How can a small protein cover exposed hydrophobic side chains while accommodating the charged groups around them? That is the problem posed by this site on an XRE family transcriptional regulator from Streptomycetaceae.

Target sequence: MEDLPESVDRHILDHRIILALKAIMDASGCTLHEAIDVFGVRYEQLRRDRPDDFQVSREEYGRNVYT

Starting minibinder, 94 residues: SLRRVPVRLEPFDVEIYEAVARATKSPRAARMLRETIRRARRNGGRVVVELTPRQYEIYEFGRRRLGGMASDASFVLLGIVVAEEEAEAARAAQ

Predicted complex (target, then binder):
């Protein structure tokens, strides 16, 4: 879990949630349930550590856009 | 003989569907995703996707956990690819 592929961060930053989840599952062999938990932790880390790298705000990220 | 659950999709970005169709290990998922794209293009971006019970279960799970963060089209994609890769893995393990 700690060593996620770099593509996961790129997908999270680019608001491509399904690709992020698939990359987590492929890399870790985990369930969807586990992948969602991993995504949530990493999302918050990226918002804290790399806020300027996101393409959209927190509010916009929570809106129903194509991903 | 099982119930199918229709989900109506409004116009959506087909590029993500194409990307997953290329990447999936499931031929059934790839075929279903490409058919969904084809139907959507014919109908002004709108399509009704008939989900199996397992696909729908995963679709609903994604919507409950991530609802505001992605579209219905994204959760349909999730349901299809996860359910069908599970089935593919189960066949390989027989």
């Amino acid at each position: 879990m700690e060593d996620l592929p770099e593509s996961v961060d790129r997908h999270i930053l680019d608001h491509r949630i399904i690709l992020a989840l698939k990359a987590i599952m492929d890399a870790s062999g985990c369930t969807l349930h586990e992948a969602i938990d991993v995504f949530g932790v990493r999302y918050e880390q990226l918002r804290r550590d790399r806020p300027d790298d996101f393409q959209v705000s927190r509010e916009e990220y929570g809106r129903n856009v194509y991903t | 003989s099982l119930r199918r659950v229709p989900v109506r999709l409004e116009p959506f970005d087909v590029e993500i569907y194409e990307a997953v169709a290329r990447a999936t290990k499931s031929p059934r998922a790839a075929r279903m995703l490409r058919e969904t794209i084809r139907r959507a293009r014919r109908n002004g971006g709108r399509v009704v996707v008939e989900l199996t019970p397992r696909q729908y279960e995963i679709y609903e799970f994604g919507r409950r956990r991530l609802g505001g963060m992605a579209s219905d089209a994204s959760f349909v994609l999730l349901g299809i690819v996860v359910a069908e890769e599970e089935a593919e893995a189960a066949r390989a393990a027989q």

All structures and effects on binding here are computed predictions, not measurements. Each step edits the parent sequence, meaning the best design so far, and is ranked against it. Target residues are always marked as such; all others belong to the binder.

Problem: What follows from changing loop residue Lys25 to Arg and, in helix 4, Leu77 to Ala?

Solution: The design ranks far better, and both edits are kept. Lys25 has no stable partner, whereas Arg25 forms a salt bridge with target Asp26, despite lying near target Lys22. Ala77 gives up leucine's contact with target Ile18. The new bridge may explain the gain, but neither edit is tested alone.

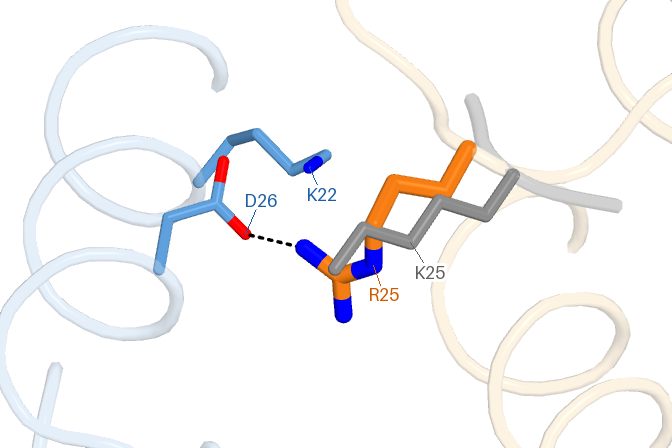
Lys25 to Arg beside target Lys22 and Asp26, with the old side chain gray, the new one orange and target residues blue. These views use one predicted model apiece and draw its polar contacts as dashes; some don't hold up in repeat predictions, and the text doesn't count them.

Problem: How does Val82 to Tyr, in helix 4, fare?

Solution: It ranks worse, so valine stays. Tyrosine retains the contact with target Met25 and adds target Leu32. The extra packing does not explain the decline, though the ring may be awkward to accommodate.

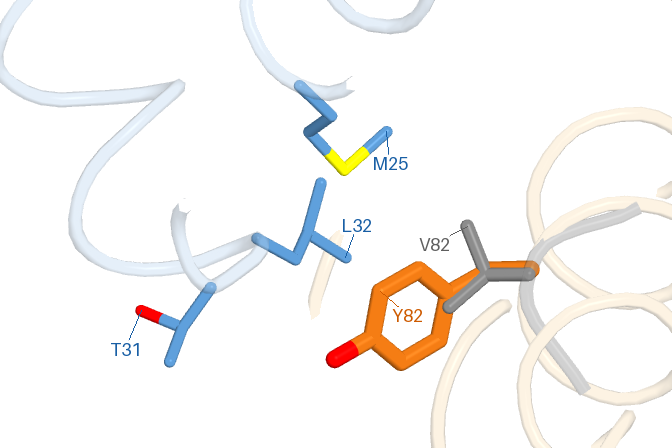
Val82 to Tyr near target Met25, Thr31 and Leu32.

Problem: What about Leu66 to Ile in helix 3 with Leu78 to Ile in helix 4?

Solution: The pair ranks far worse and is dropped. Residue 66 still meets target Ile36, while residue 78 keeps target Ile18 but trades target Leu32 for target Met25. Gly68 and Met69 lose backbone hydrogen bonds to target Asn64 and His15, suggesting that branching nearer the backbone displaces the intervening loop.

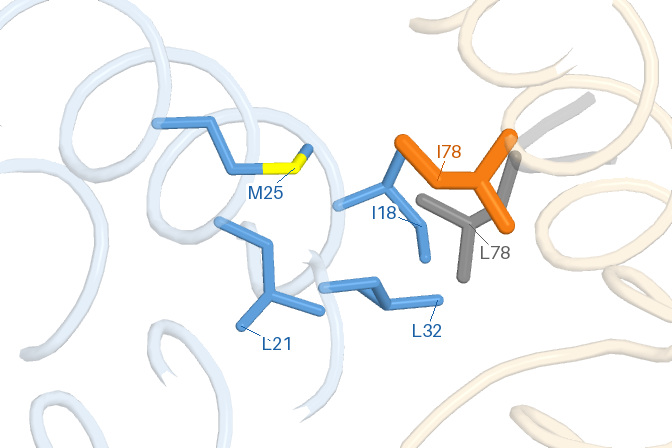
Leu78 to Ile among target Ile18, Leu21, Met25 and Leu32.

Problem: Within that loop, what do Gly68 to Tyr and Met69 to Ser do?

Solution: They rank far worse, and neither is kept. In the parent sequence, Gly68 hydrogen-bonds to the backbone of target Arg63 and Asn64, and Met69 rests against target Ile17 and Tyr61. The variant cannot be placed reliably, so its contacts are unknown.

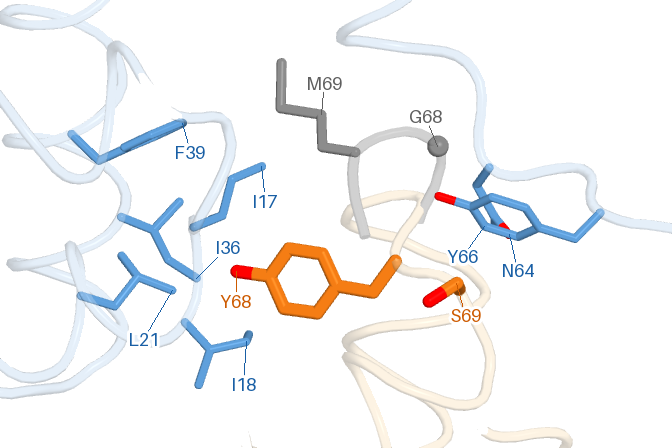
Gly68 to Tyr and Met69 to Ser, overlaid on the parent sequence's pose near target Ile17, Phe39 and Asn64.

Problem: Does Ala19 to Val, in helix 1, change the ranking?

Solution: Yes, it ranks worse, and alanine remains. Both side chains touch target Leu19, which Ile16 now reaches too. The contacts offer no clear cause; valine's lower preference for helices is one possibility.

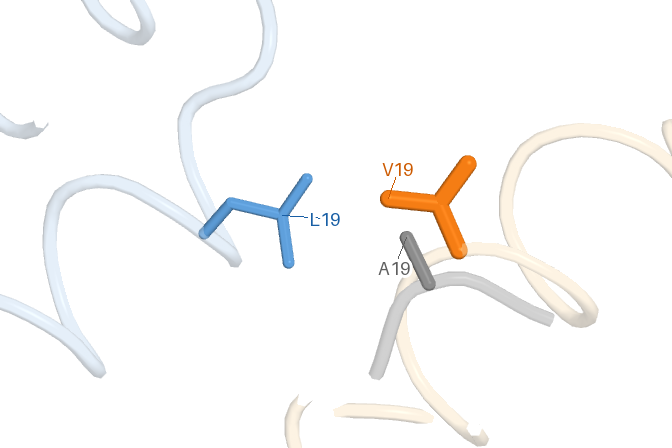
Ala19 to Val beside target Leu19.

Problem: In the same helix, what is the effect of Phe12 to Ile?

Solution: The ranking is about the same, and the parent sequence stands. Neither side chain holds a steady contact with the target, which may explain the tolerance. Ile16 gains packing against target Arg16 without evident benefit.

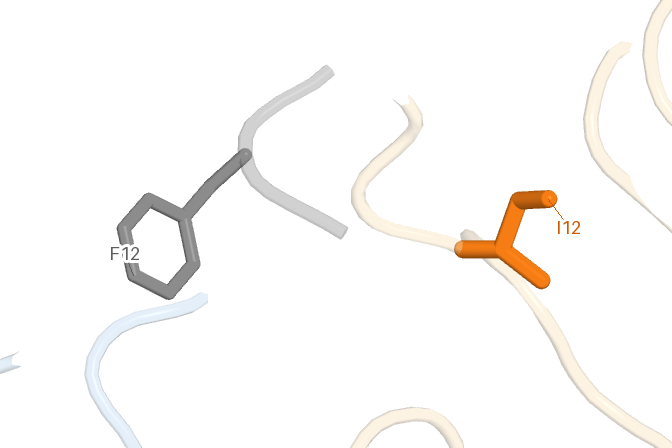
Phe12 to Ile, with the old binder overlaid on the new pose and no target residue near enough to draw.

Problem: How does helix 1 respond to Ala19 to Phe plus Val20 to Phe?

Solution: This variant ranks worse and is set aside. Both positions still contact target Leu19, and Phe20 adds target Ile18 and Lys22. However, Arg25 loses its bridge to target Asp26, and Met69 its hydrogen bond to target His15. The rings may gain packing at the expense of polar pairings elsewhere.

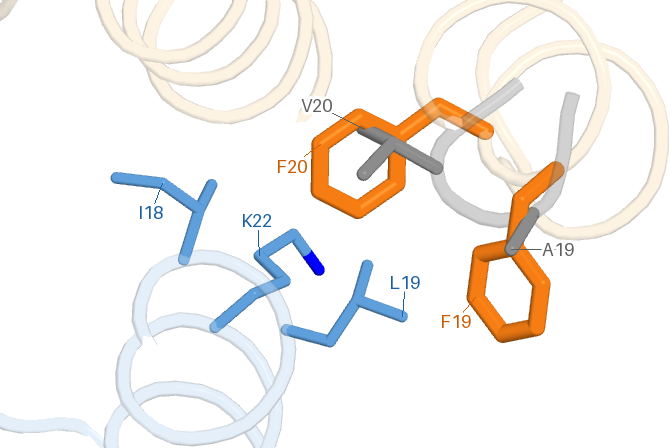
Ala19 to Phe and Val20 to Phe near target Ile18, Leu19 and Lys22.

Problem: What if Ala19 to Phe comes with Gly68 to Gln instead?

Solution: The result ranks far worse, and both edits are discarded. Phe19 reaches target His11 as well as target Leu19. Gln68 only grazes the target, without glycine's backbone bonds, and Met69 loses its bond to target His15. A disturbed loop is a plausible cause, though either edit could contribute.

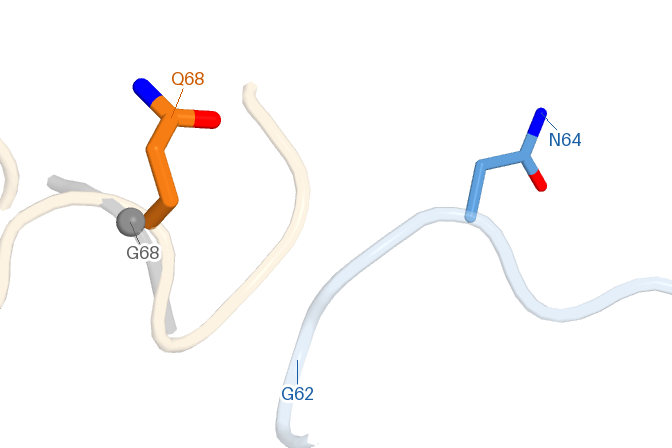
Gly68 to Gln near target Gly62 and Asn64.

Problem: Where do Glu15 to Gln, in helix 1, and Met69 to Asn leave the design?

Solution: It ranks worse, so the parent sequence continues. Residue 15 loses a marginal contact with target Arg16. Asn69 preserves the backbone bond to target His15 and packing on target Ile17, but misses target Tyr61. A shorter, polar side chain probably covers this hydrophobic patch less well.

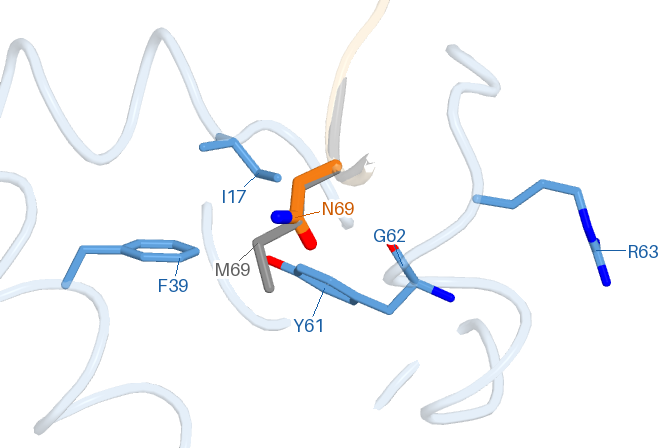
Met69 to Asn near target Ile17, Phe39 and Tyr61.

Problem: How do Ala19 to Ile and Met69 to Arg perform together?

Solution: They rank far worse and are not retained. Ile19 still touches target Leu19. Arg69, like asparagine, keeps target His15 and Ile17 but loses target Tyr61. Length alone seems not to replace methionine, although branching at position 19 may share the blame.

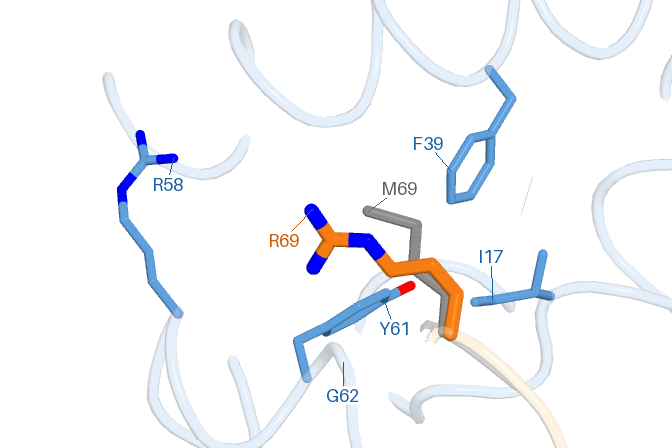
Met69 to Arg near target Ile17, Phe39, Arg58 and Tyr61.

Problem: What happens with Ala70 to Met, the next residue in the loop?

Solution: The design ranks better and becomes the parent sequence. Alanine merely brushes target Asn64, while methionine lies against target Ile17 and Ile18. Its flexible, nonpolar chain appears to outweigh the contacts that Ser74 and Phe75 lose with target Ile18, and Ala19 with target Leu19.

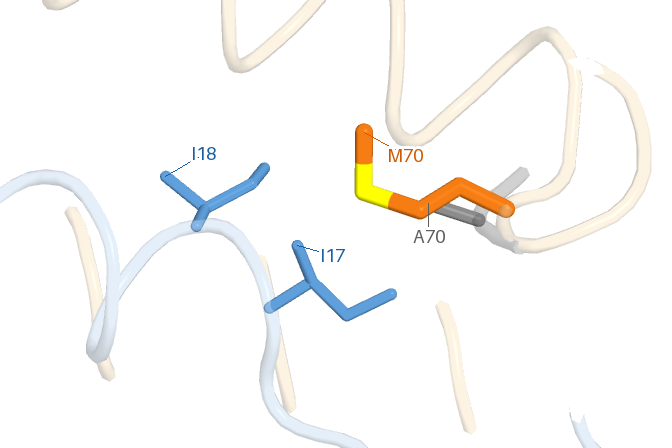
Ala70 to Met beside target Ile17 and Ile18.

Problem: What comes of Arg65 to Gln in helix 3 with Asp72 to Met in helix 4?

Solution: The ranking hardly moves, and neither is adopted. Gln65 keeps packing on target Ile36 but lacks arginine's hydrogen bond to target His33 and salt bridge to target Asp37. Residue 72 loses contact with target Thr67. These lost interactions appear dispensable, unless the edits offset each other.

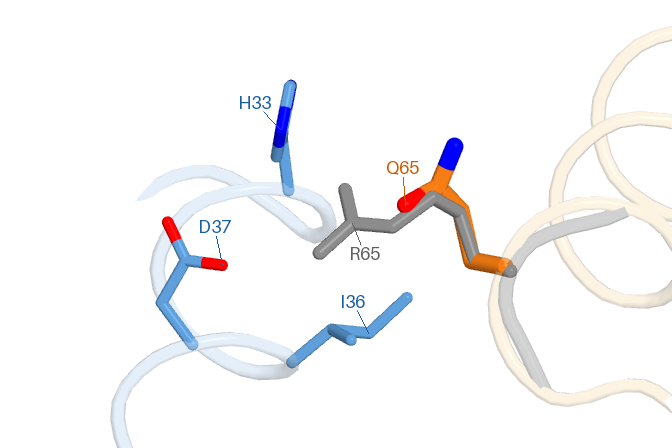
Arg65 to Gln near target His33, Ile36 and Asp37.

Problem: And Arg65 to Asp on its own?

Solution: Aspartate ranks far worse and is rejected. Like glutamine, it keeps only target Ile36, but now Phe12 loses target His15 and Leu78 loses target Ile18. A short acid may be repelled by target Asp37 or destabilize helix 3.

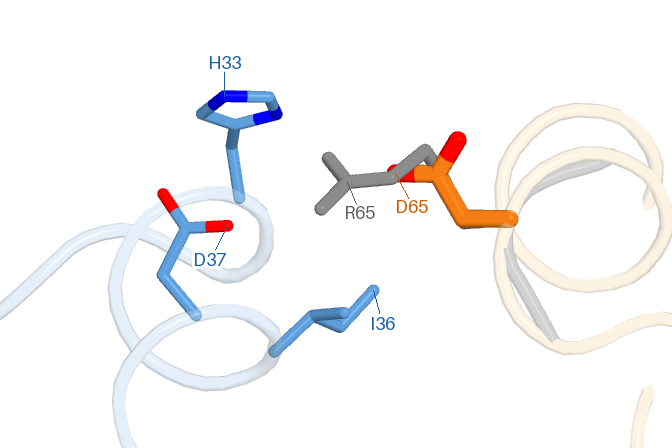
Arg65 to Asp near target His33, Ile36 and Asp37.

Problem: How do Phe61 to Leu in helix 3 and Ser74 to Gln in helix 4 compare with the parent sequence?

Solution: They rank better, and both carry forward. Leu61 keeps target Leu32 and His33 while releasing target Ile36; residue 74 only skims target Ile18 either way. Elsewhere, Glu10 gains target Tyr66 and Glu15 loses a bridge to target Arg16. Leucine may fit more comfortably, but the contacts do not settle which edit helps.

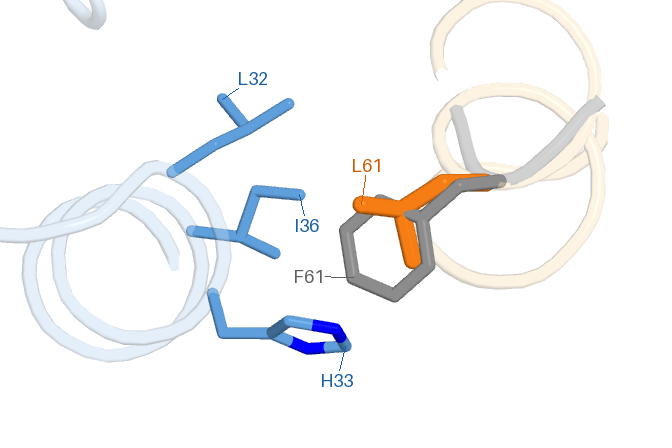
Phe61 to Leu beside target Leu32, His33 and Ile36.

Problem: What does Glu85 to Tyr do in helix 4?

Solution: It ranks far worse, so glutamate stays. Tyrosine still packs against target Lys22 and adds packing and a hydrogen bond with target Met25, but cannot form the salt bridge to that lysine. Glu10, Phe12 and Ile16 also lose contacts, suggesting that the charge pair helps position the whole binder.

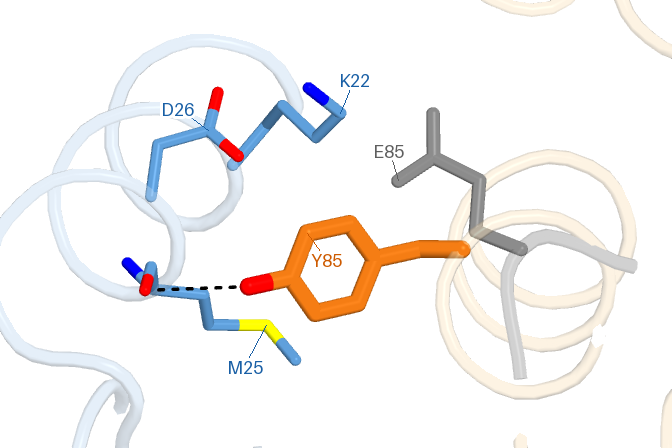
Glu85 to Tyr near target Lys22, Met25 and Asp26.

Problem: Back in helix 3, how does Arg65 to Glu fare?

Solution: It ranks about level, and arginine is retained. Glutamate packs against target His33 and Ile36 without arginine's polar bonds. Negative charge alone therefore cannot explain the aspartate result; short reach or poor helix formation is likelier, although the parent sequence has since changed.

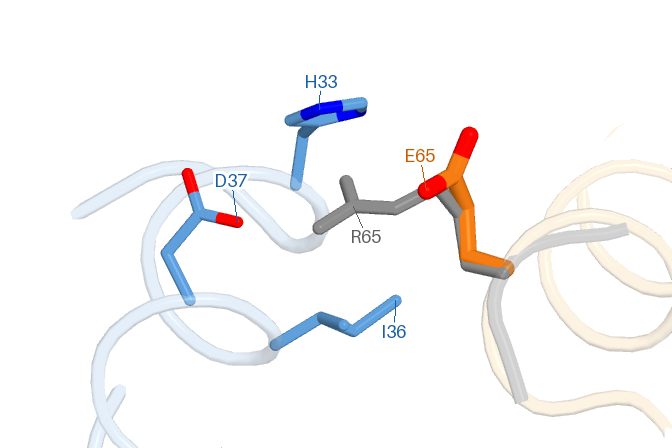
Arg65 to Glu near target His33, Ile36 and Asp37.

Problem: What results from Arg38 to Glu, in helix 2, with Gly68 to Asp?

Solution: The rank is essentially unchanged, and neither edit is kept. Residue 38 has no lasting target contact in either form. Asp68 replaces glycine's backbone pairing with another hydrogen bond to target Asn64 and packs against target Arg63. Glycine is thus replaceable, perhaps provided the loop stays attached.

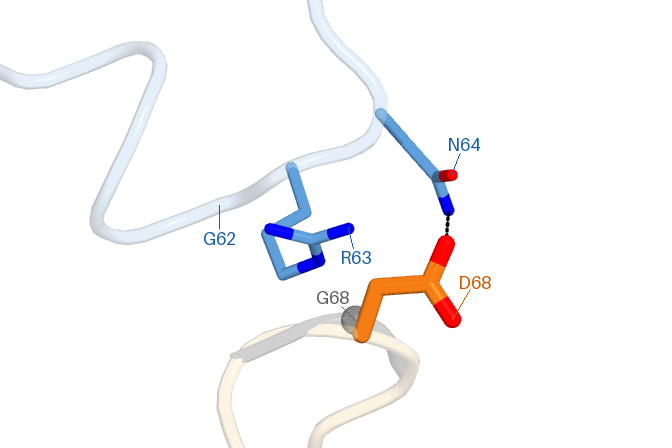
Gly68 to Asp near target Gly62, Arg63 and Asn64.

Problem: What is the effect of Leu66 to Gln in helix 3?

Solution: The variant ranks far worse, and leucine stays. Leucine touches target Ile36 and Phe39, whereas glutamine keeps only the former. An amide probably pays for shedding water in this nonpolar setting.

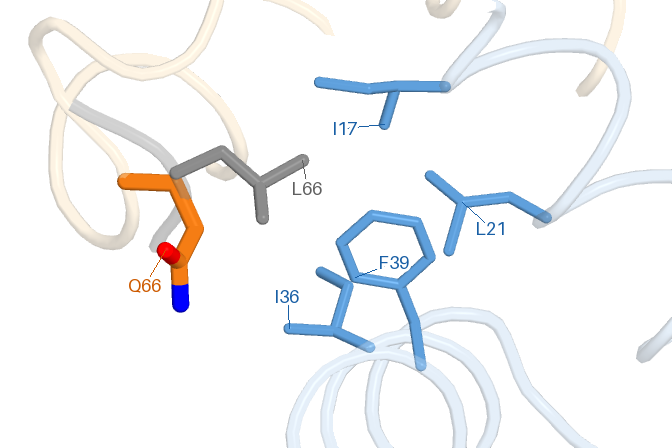
Leu66 to Gln among target Ile17, Leu21, Ile36 and Phe39.

The best design overall carries Lys25 to Arg, Phe61 to Leu, Ala70 to Met, Ser74 to Gln and Leu77 to Ala. It ranks far better than the start, with a confidently predicted interface.

Final sequence: SLRRVPVRLEPFDVEIYEAVARATRSPRAARMLRETIRRARRNGGRVVVELTPRQYEIYELGRRRLGGMMSDAQFVALGIVVAEEEAEAARAAQ

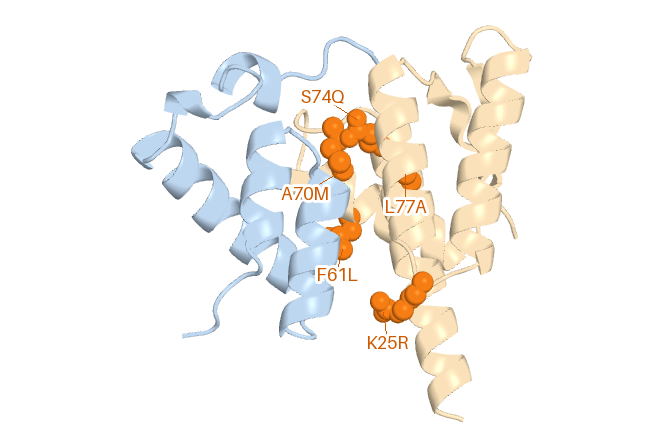
The final complex, with the target pale blue, the binder pale orange and side chains that differ from the start as orange spheres.

The predictions favor a nonpolar center: Leu66 on target Ile36 and Phe39, Met69 on target Ile17, Phe39 and Tyr61, and Met70 on target Ile17 and Ile18. Leu61 and Leu78 extend this cover over target Leu32 and Ile18. Single edits support Leu66 and Met70; evidence for the others comes from paired edits.

Around that center, they favor Glu85 opposite target Lys22, probably Arg25 opposite target Asp26, and a loop at positions 68 and 69 that hydrogen-bonds to target Asn64 and His15. Position 65 seems to need a long, helix-friendly side chain more than a particular charge. They disfavor aspartate there, polar replacements at 66 and probably 69, and added bulk at 19 or 82, even when it brings extra contacts.